Side chains at a nanobody interface with a DUF503 protein

The target is a bacterial DUF503 domain-containing protein: MLVGVLQLDLNIYQVASLKGKRAVVRKILGRLRNRFPVSAAEVGLYDSWQRAALGFSVVAVERGQIEALFEKIEAEIEGSGLADLGERRAEILSF

The starting binder is a nanobody: EVQLVESGGGLVQTGDSLRLSCAASGSTSSIYAMAWFRQAPGKQRELVARVSDKGIIYYADFAKVRFTISRDTAKQTVYLQMSSLRPEDTAVYYCAVSTNRGRYWGQGTQVTVSS

Predicted structure:
């Protein structure tokens, strides 16, 4: 059994307040949870108007399944037009 | 540090084809994906296509039929073959690479499609 963990930093487009950033982050997380079989949450950069850190986890049998899922999540965020991708940290753990 | 050099843009007519290319240099070992974006005047930049270092490809809906992304890993070069071009494809096309330390952008190449 494999567990995938991904953290992505986002640069949020065209926000002027912390309230505006939180609305965009909620929108992004809602889309991802609806489309993909992952646990997802905001995990850092809470005080930044322009940045957010998102965390994701998934269980799978093969490494390739986890890698493909994370790449689809990244593409979905980029295709939304709401944020650009920043730093990325990923691990795949065996159990 | 990654440097990107785009080429292949230009002025063409409706129905024509173009091939864009983008060569990456510098600290390229941490690149996990390469992509094309476009930005039309007065609009937000939008993803066109993306390819991972594992060969997984994503296309935006408008690109699925008419555009093909490919990558030459040995040359660290990504291509966008565009066919059946339309005036609404007129934009600056940007190459982008994703690394563990963040995103790098090219300066863009203009594509103009006249009727």
């Amino acid at each position: 059994m494999l567990v995938g963990v991904l953290q992505l930093d986002l640069n949020i487009y065209q926000v002027a307040s912390l309230k505006g950033k939180r609305a965009v982050v909620r929108k992004i997380l809602g889309r991802l949870r609806n489309r993909f079989p992952v646990s997802a949450a905001e995990v850092g950069l809470y005080d930044s108007w322009q940045r957010a850190a998102l965390g994701f986890s998934v269980v799978a049998v093969e490494r390739g399944q986890i890698e493909a899922l994370f790449e689809k999540i990244e593409a979905e965020i980029e295709g939304s037009g709401l944020a650009d991708l920043g730093e990325r940290r990923a691990e795949i753990l065996s159990f | 540090e990654v440097q990107l050099v785009e080429s292949g843009g230009g002025l063409v007519q409706t129905g024509d084809s173009l091939r864009l290319s983008c060569a990456a240099s510098g600290s390229t070992s941490s690149i996990y994906a390469m992509a094309w974006f476009r930005q039309a005047p007065g609009k937000q930049r939008e993803l066109v296509a993306r390819v991972s270092d594992k060969g997984i490809i994503y296309y935006a809906d408008f690109a699925k039929v008419r555009f093909t992304i490919s990558r030459d890993t040995a040359k660290q070069t990504v291509y966008l073959q565009m066919s059946s071009l339309r005036p609404e494809d007129t934009a600056v096309y940007y190459c982008a690479v994703s690394t563990n330390r963040g995103r790098y952008w090219g300066q863009g190449t203009q594509v103009t499609v006249s009727s």

The site combines an acidic helical face (target E67, E71, E74 and E78, with A68, K72, A75 and G79), a strand from D84 to R88, and loop residues Y13 and G81. Numbering is sequential along each chain, with no antibody scheme. All structures and binding effects here are computed, not measured. Each variant is compared with the parent, the best design so far, and every replacement is in the binder.

Problem. In CDR1, Y32 rests against target R88. In CDR2, R50 forms salt bridges with target E74 and E78. What do Y32R and R50G do together?

Solution. Predicted affinity falls, and the variant has no reliable placement. Glycine cannot form the salt bridges, and an arginine at 32 may repel target R88.

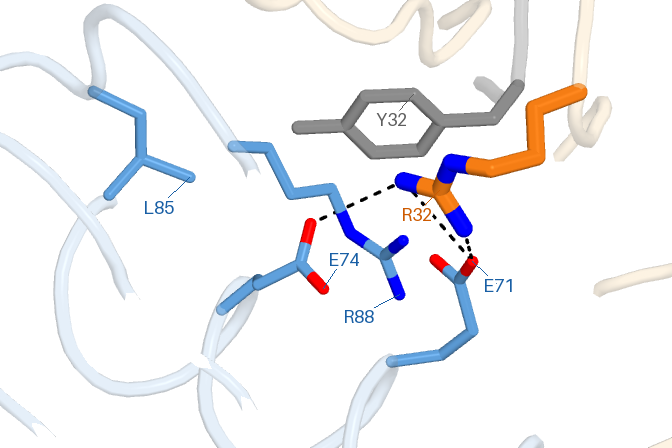
Y32R near target E74 and R88, with the old side chain gray, the new one orange and target residues blue. These views use one predicted model apiece and draw its polar contacts as dashes; the description keeps to bonds found in a majority of the models.

Problem. N100 in CDR3 makes a backbone-to-backbone hydrogen bond with target R88, which Y32 also touches. How does Y32V with N100R fare?

Solution. The modelled interaction gets much weaker, and the binding geometry is uncertain. A backbone bond needs no particular side chain, but either replacement might disturb the loops around target R88.

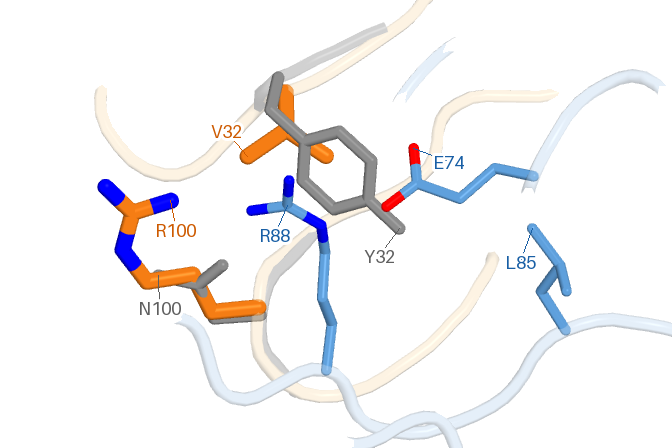
N100R and Y32V on the parent's pose, near target L85 and R88.

Problem. Y32F removes a hydroxyl from the ring against target R88, and R101T shortens a CDR3 residue that grazes target E87. What follows?

Solution. The pair is computed to be unfavorable. F32 and T101 keep those contacts and binder K54 reaches target E67, but N100 loses its backbone bond to target R88. That loss may explain the decline.

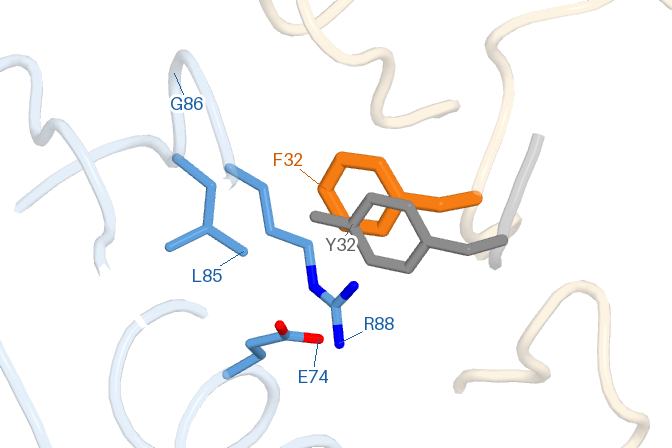
Y32F near target G86 and R88.

Problem. What if Y32Q and R50Q put glutamine both beside target R88 and in place of the bridges to target E74 and E78?

Solution. The calculation strongly disfavors this variant and settles on no pose. Glutamine can donate hydrogen bonds, but its lack of charge probably suits the two glutamates poorly.

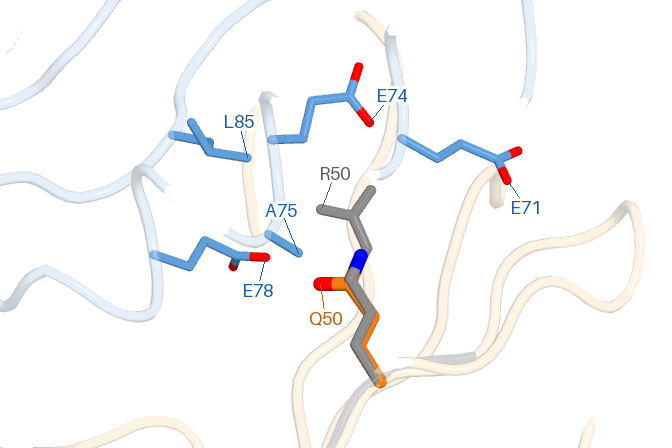
R50Q on the parent's pose, near target E74 and E78.

Problem. R50I makes the partner of target E74 and E78 hydrophobic, while N100Q lengthens the residue backbone-bonded to target R88. How do they compare with the parent?

Solution. They are far inferior by the score, with no dependable pose. Isoleucine would leave the carboxylates without their partner, though N100Q may share the cost.

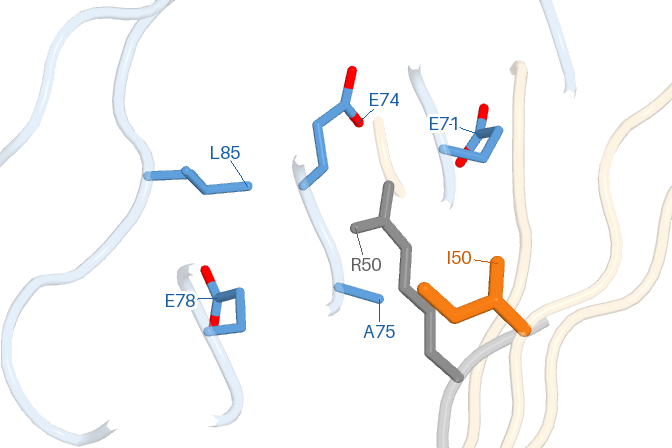
R50I near target E74, A75 and E78.

Problem. G102 in CDR3 lightly brushes target G86 and E87. What happens when G102E joins Y32F, beside target R88?

Solution. Predicted affinity falls sharply, and the complex is poorly defined. Y32F fared less badly with R101T, which points toward G102E. Glutamate may crowd the strand or repel target E87.

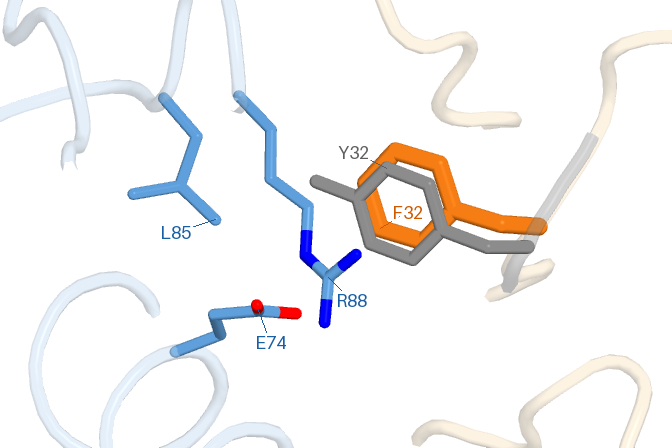
Y32F near target L85 and R88.

Problem. R103 in CDR3 forms salt bridges with target E78 and D84. What comes of R103S together with G102Y, next to target G86 and E87?

Solution. This pair is computed to be highly unfavorable, and no trustworthy pose emerges. Serine gives up the charge that links helix and strand, and tyrosine may not fit where glycine sat.

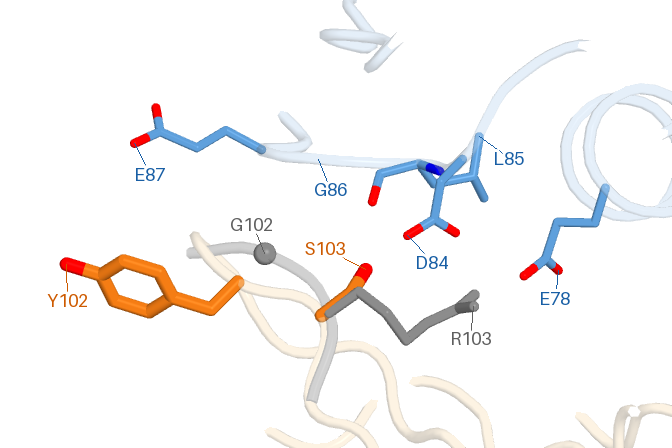
R103S and G102Y on the parent's pose, near target E78, D84 and G86.

Problem. In CDR2, S52 hydrogen-bonds to target E71, and I56 lies against target A68 and E71. What is the effect of S52E with I56L?

Solution. The modelled interaction gets far weaker, leaving the placement in doubt. E52 would bring bulk and like charge up to target E71, plausibly a bigger disturbance than the leucine.

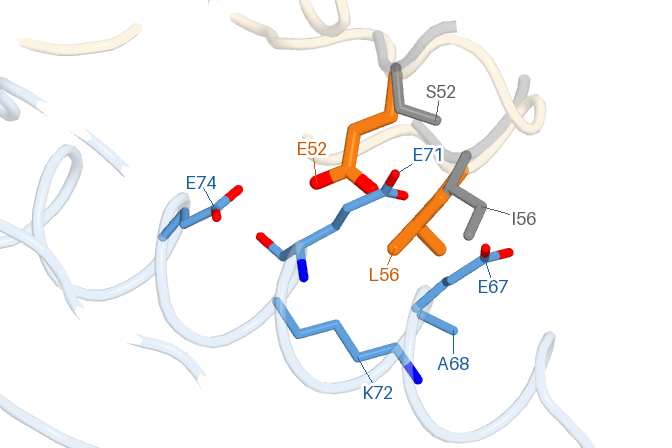
S52E and I56L on the parent's pose, near target A68 and E71.

Problem. R50W offers target E74 and E78 a broad ring in place of salt bridges, and N100R alters the residue bonded to target R88. Which way does the prediction move?

Solution. Predicted affinity falls. W50 lies across target E71, E74, A75 and E78, R100 keeps the backbone bond, and Y32 gains a hydrogen bond to the backbone of target G86. The added packing apparently does not repay the lost salt bridges, although N100R may also contribute.

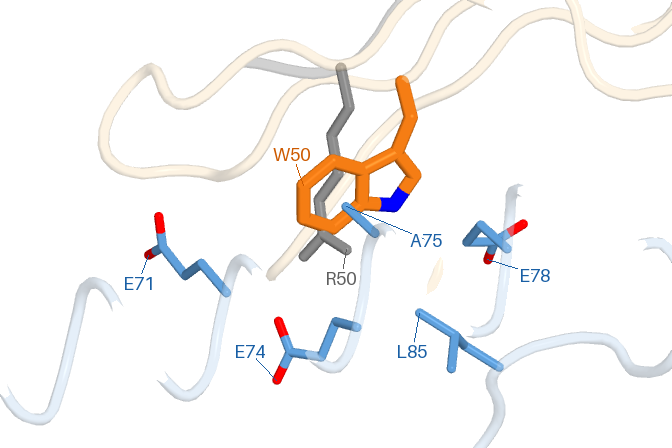
R50W near target E71, E74, A75 and E78.

Problem. R50 bridges to target E74 and E78, and R103 to target E78 and D84. What do R50N and R103Y yield?

Solution. The variant is heavily disfavored by the calculation and cannot be placed reliably. The likely cause is that both positive partners of target E78 go at once.

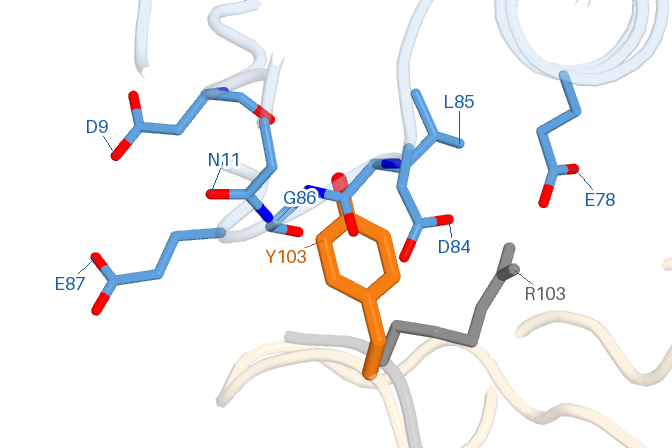
R103Y on the parent's pose, near target E78 and D84.

Problem. Suppose R103Y, at the bridges to target E78 and D84, comes instead with R101V, at the edge of target E87. What then?

Solution. By the score this is inferior to the parent. The binder takes a different pose, with Y103 against target N11, Y13 and D84 and hydrogen-bonded to the last, while V101 skims target R51. These contacts seem not to make up for the original charge pairing.

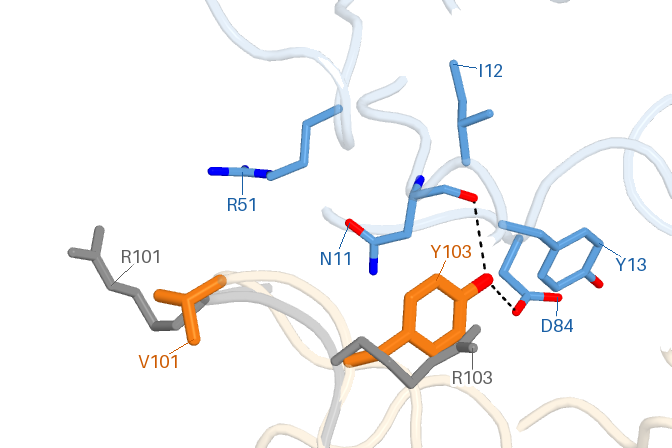
R103Y and R101V near target N11, Y13, R51 and D84, with the parent laid onto the variant's pose.

Problem. S52L replaces a hydrogen-bond partner of target E71, and R101I a marginal contact with target E87. How do these two hydrophobic residues fare?

Solution. Predicted affinity drops steeply, with no clear binding arrangement. Leucine may be too bulky so close to the helix, and losing the charge at 101 could add to the cost.

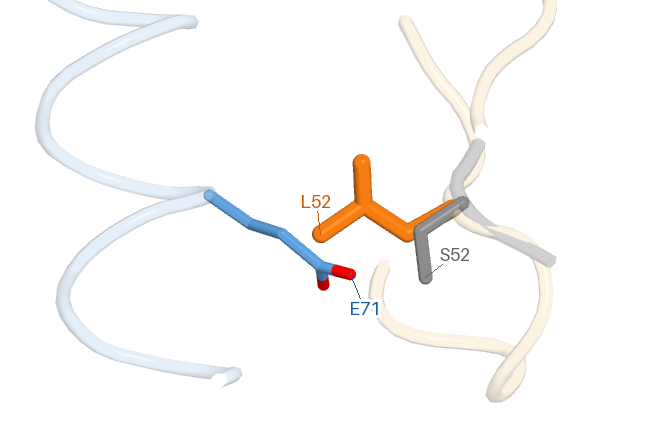
S52L on the parent's pose, near target E71.

Problem. Y32H puts a smaller ring against target R88, and S52G removes the side chain bonded to target E71. What is the result?

Solution. The modelled interaction gets stronger, and this variant becomes the parent. H32 still meets target R88, while G52 hardly contacts target E71. Binder D53 now bonds to target E71 through its backbone and loses the close like-charge contact with it, and binder K54 gains packing and a salt bridge with target E67. Glycine may let CDR2 settle better on the helix, but neither replacement is tested alone.

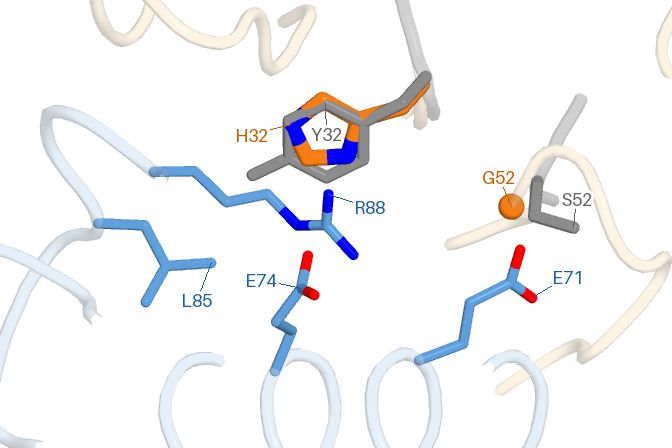
Y32H and S52G near target E71 and R88.

Problem. S98 in CDR3 sits at the fringe of target E78 and L85, and R103 still bridges to target E78 and D84. What do S98Y and R103Y do?

Solution. They are computed to be very unfavorable, and the pose is unresolved. Two salt bridges are given up, and a ring at 98 may crowd the interface.

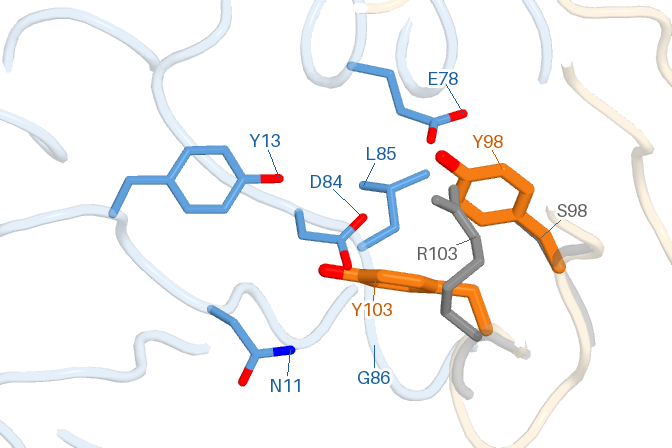
R103Y and S98Y on the parent's pose, near target E78, D84 and L85.

Problem. H32 touches target R88. K54 lies against target E67 and E71, with a salt bridge to the first and a backbone hydrogen bond to the second. How does H32S with K54Y compare?

Solution. Predicted affinity rises, and both replacements pass into the parent. S32 still touches target R88. Y54 keeps the packing and backbone bond but not the salt bridge, and R50 loses a hydrogen bond to the backbone of target E71. The contacts do not explain the gain, and it cannot be assigned to either replacement.

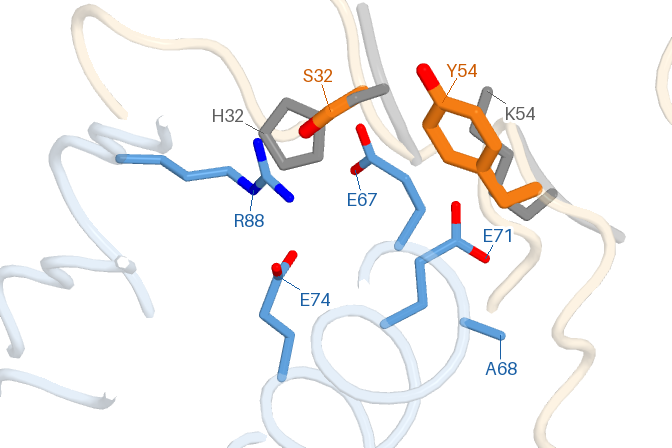
K54Y and H32S near target E67, E71 and R88.

Problem. R50 now lies along target E74 and A75 while bridging to target E74 and E78, and N100 holds its backbone bond to target R88. What follows from R50L with N100S?

Solution. The calculation disfavors the pair by a wide margin and finds no convincing pose. Leucine could supply packing but no charge, a lack shared by every replacement tried at 50.

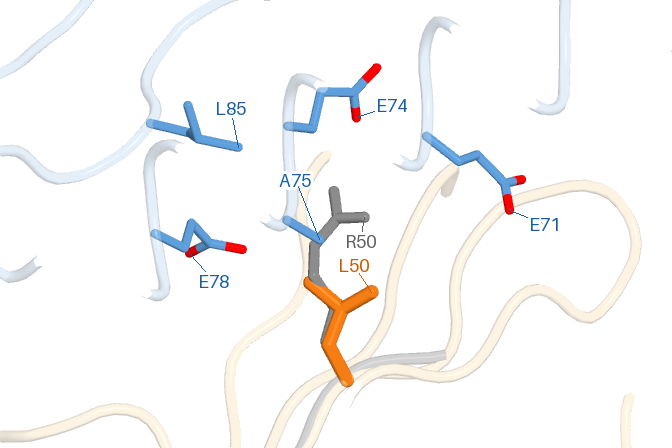
R50L on the parent's pose, near target E74, A75 and E78.

Problem. I56 contacts target A68, E71 and K72, and R103 pairs with target E78 and D84. What if I56K and R103N add a charge at one position and remove it at the other?

Solution. The modelled interaction gets much weaker, and the placement is unreliable. Asparagine cannot make the salt bridges, and K56 may be repelled by target K72.

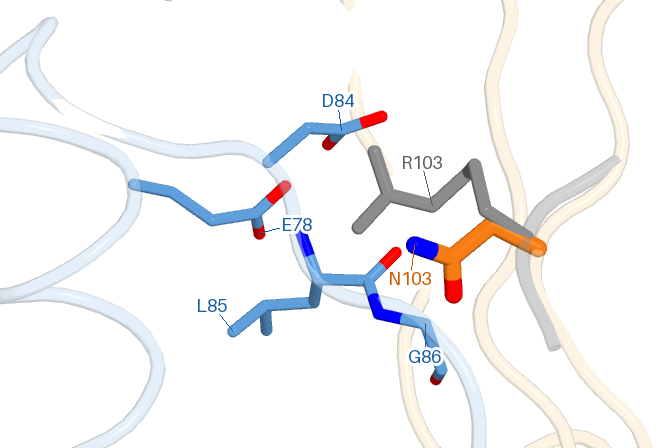
R103N on the parent's pose, near target E78 and D84.

The best design overall carries Y32S, S52G and K54Y. It is far superior to the start by the score, and its predicted interface is moderately confident.

Its sequence is: EVQLVESGGGLVQTGDSLRLSCAASGSTSSISAMAWFRQAPGKQRELVARVGDYGIIYYADFAKVRFTISRDTAKQTVYLQMSSLRPEDTAVYYCAVSTNRGRYWGQGTQVTVSS

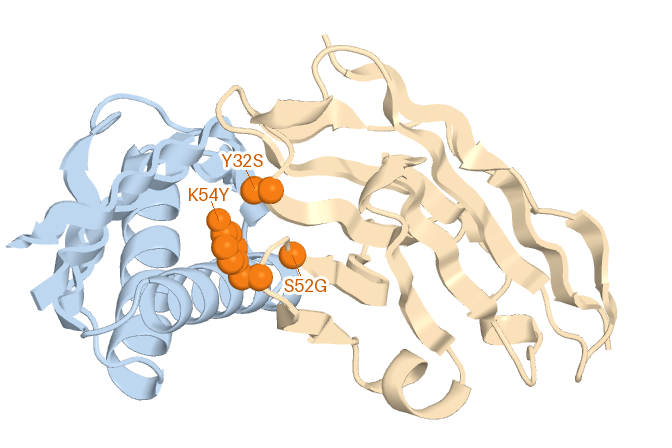
The final complex, with the target pale blue, the binder pale orange and side chains that differ from the start as orange spheres.

Against this target, the predictions favor two arginines: binder R50 for target E74 and E78, and binder R103 for target E78 and D84. Every variant lacking either is disfavored, though each also carries a second replacement.

Along the helix, the calculations favor a CDR2 with glycine at 52, tyrosine at 54 against target E67 and E71, and hydrophobic I56 over target A68. The backbones of binder residues 53, 54 and 56 all bond to target E71. Binder L47 and Y58, never varied, cover target E78, A75 and G79, and binder Q44 meets target Y13 and G81.

At the strand, the favored design keeps N100 with its backbone bond to target R88, and small, polar S32 is enough beside that arginine. The predictions advise against neutral residues at 50 and 103, bulky or acidic side chains at 52 and 102, and, more tentatively, giving up R101.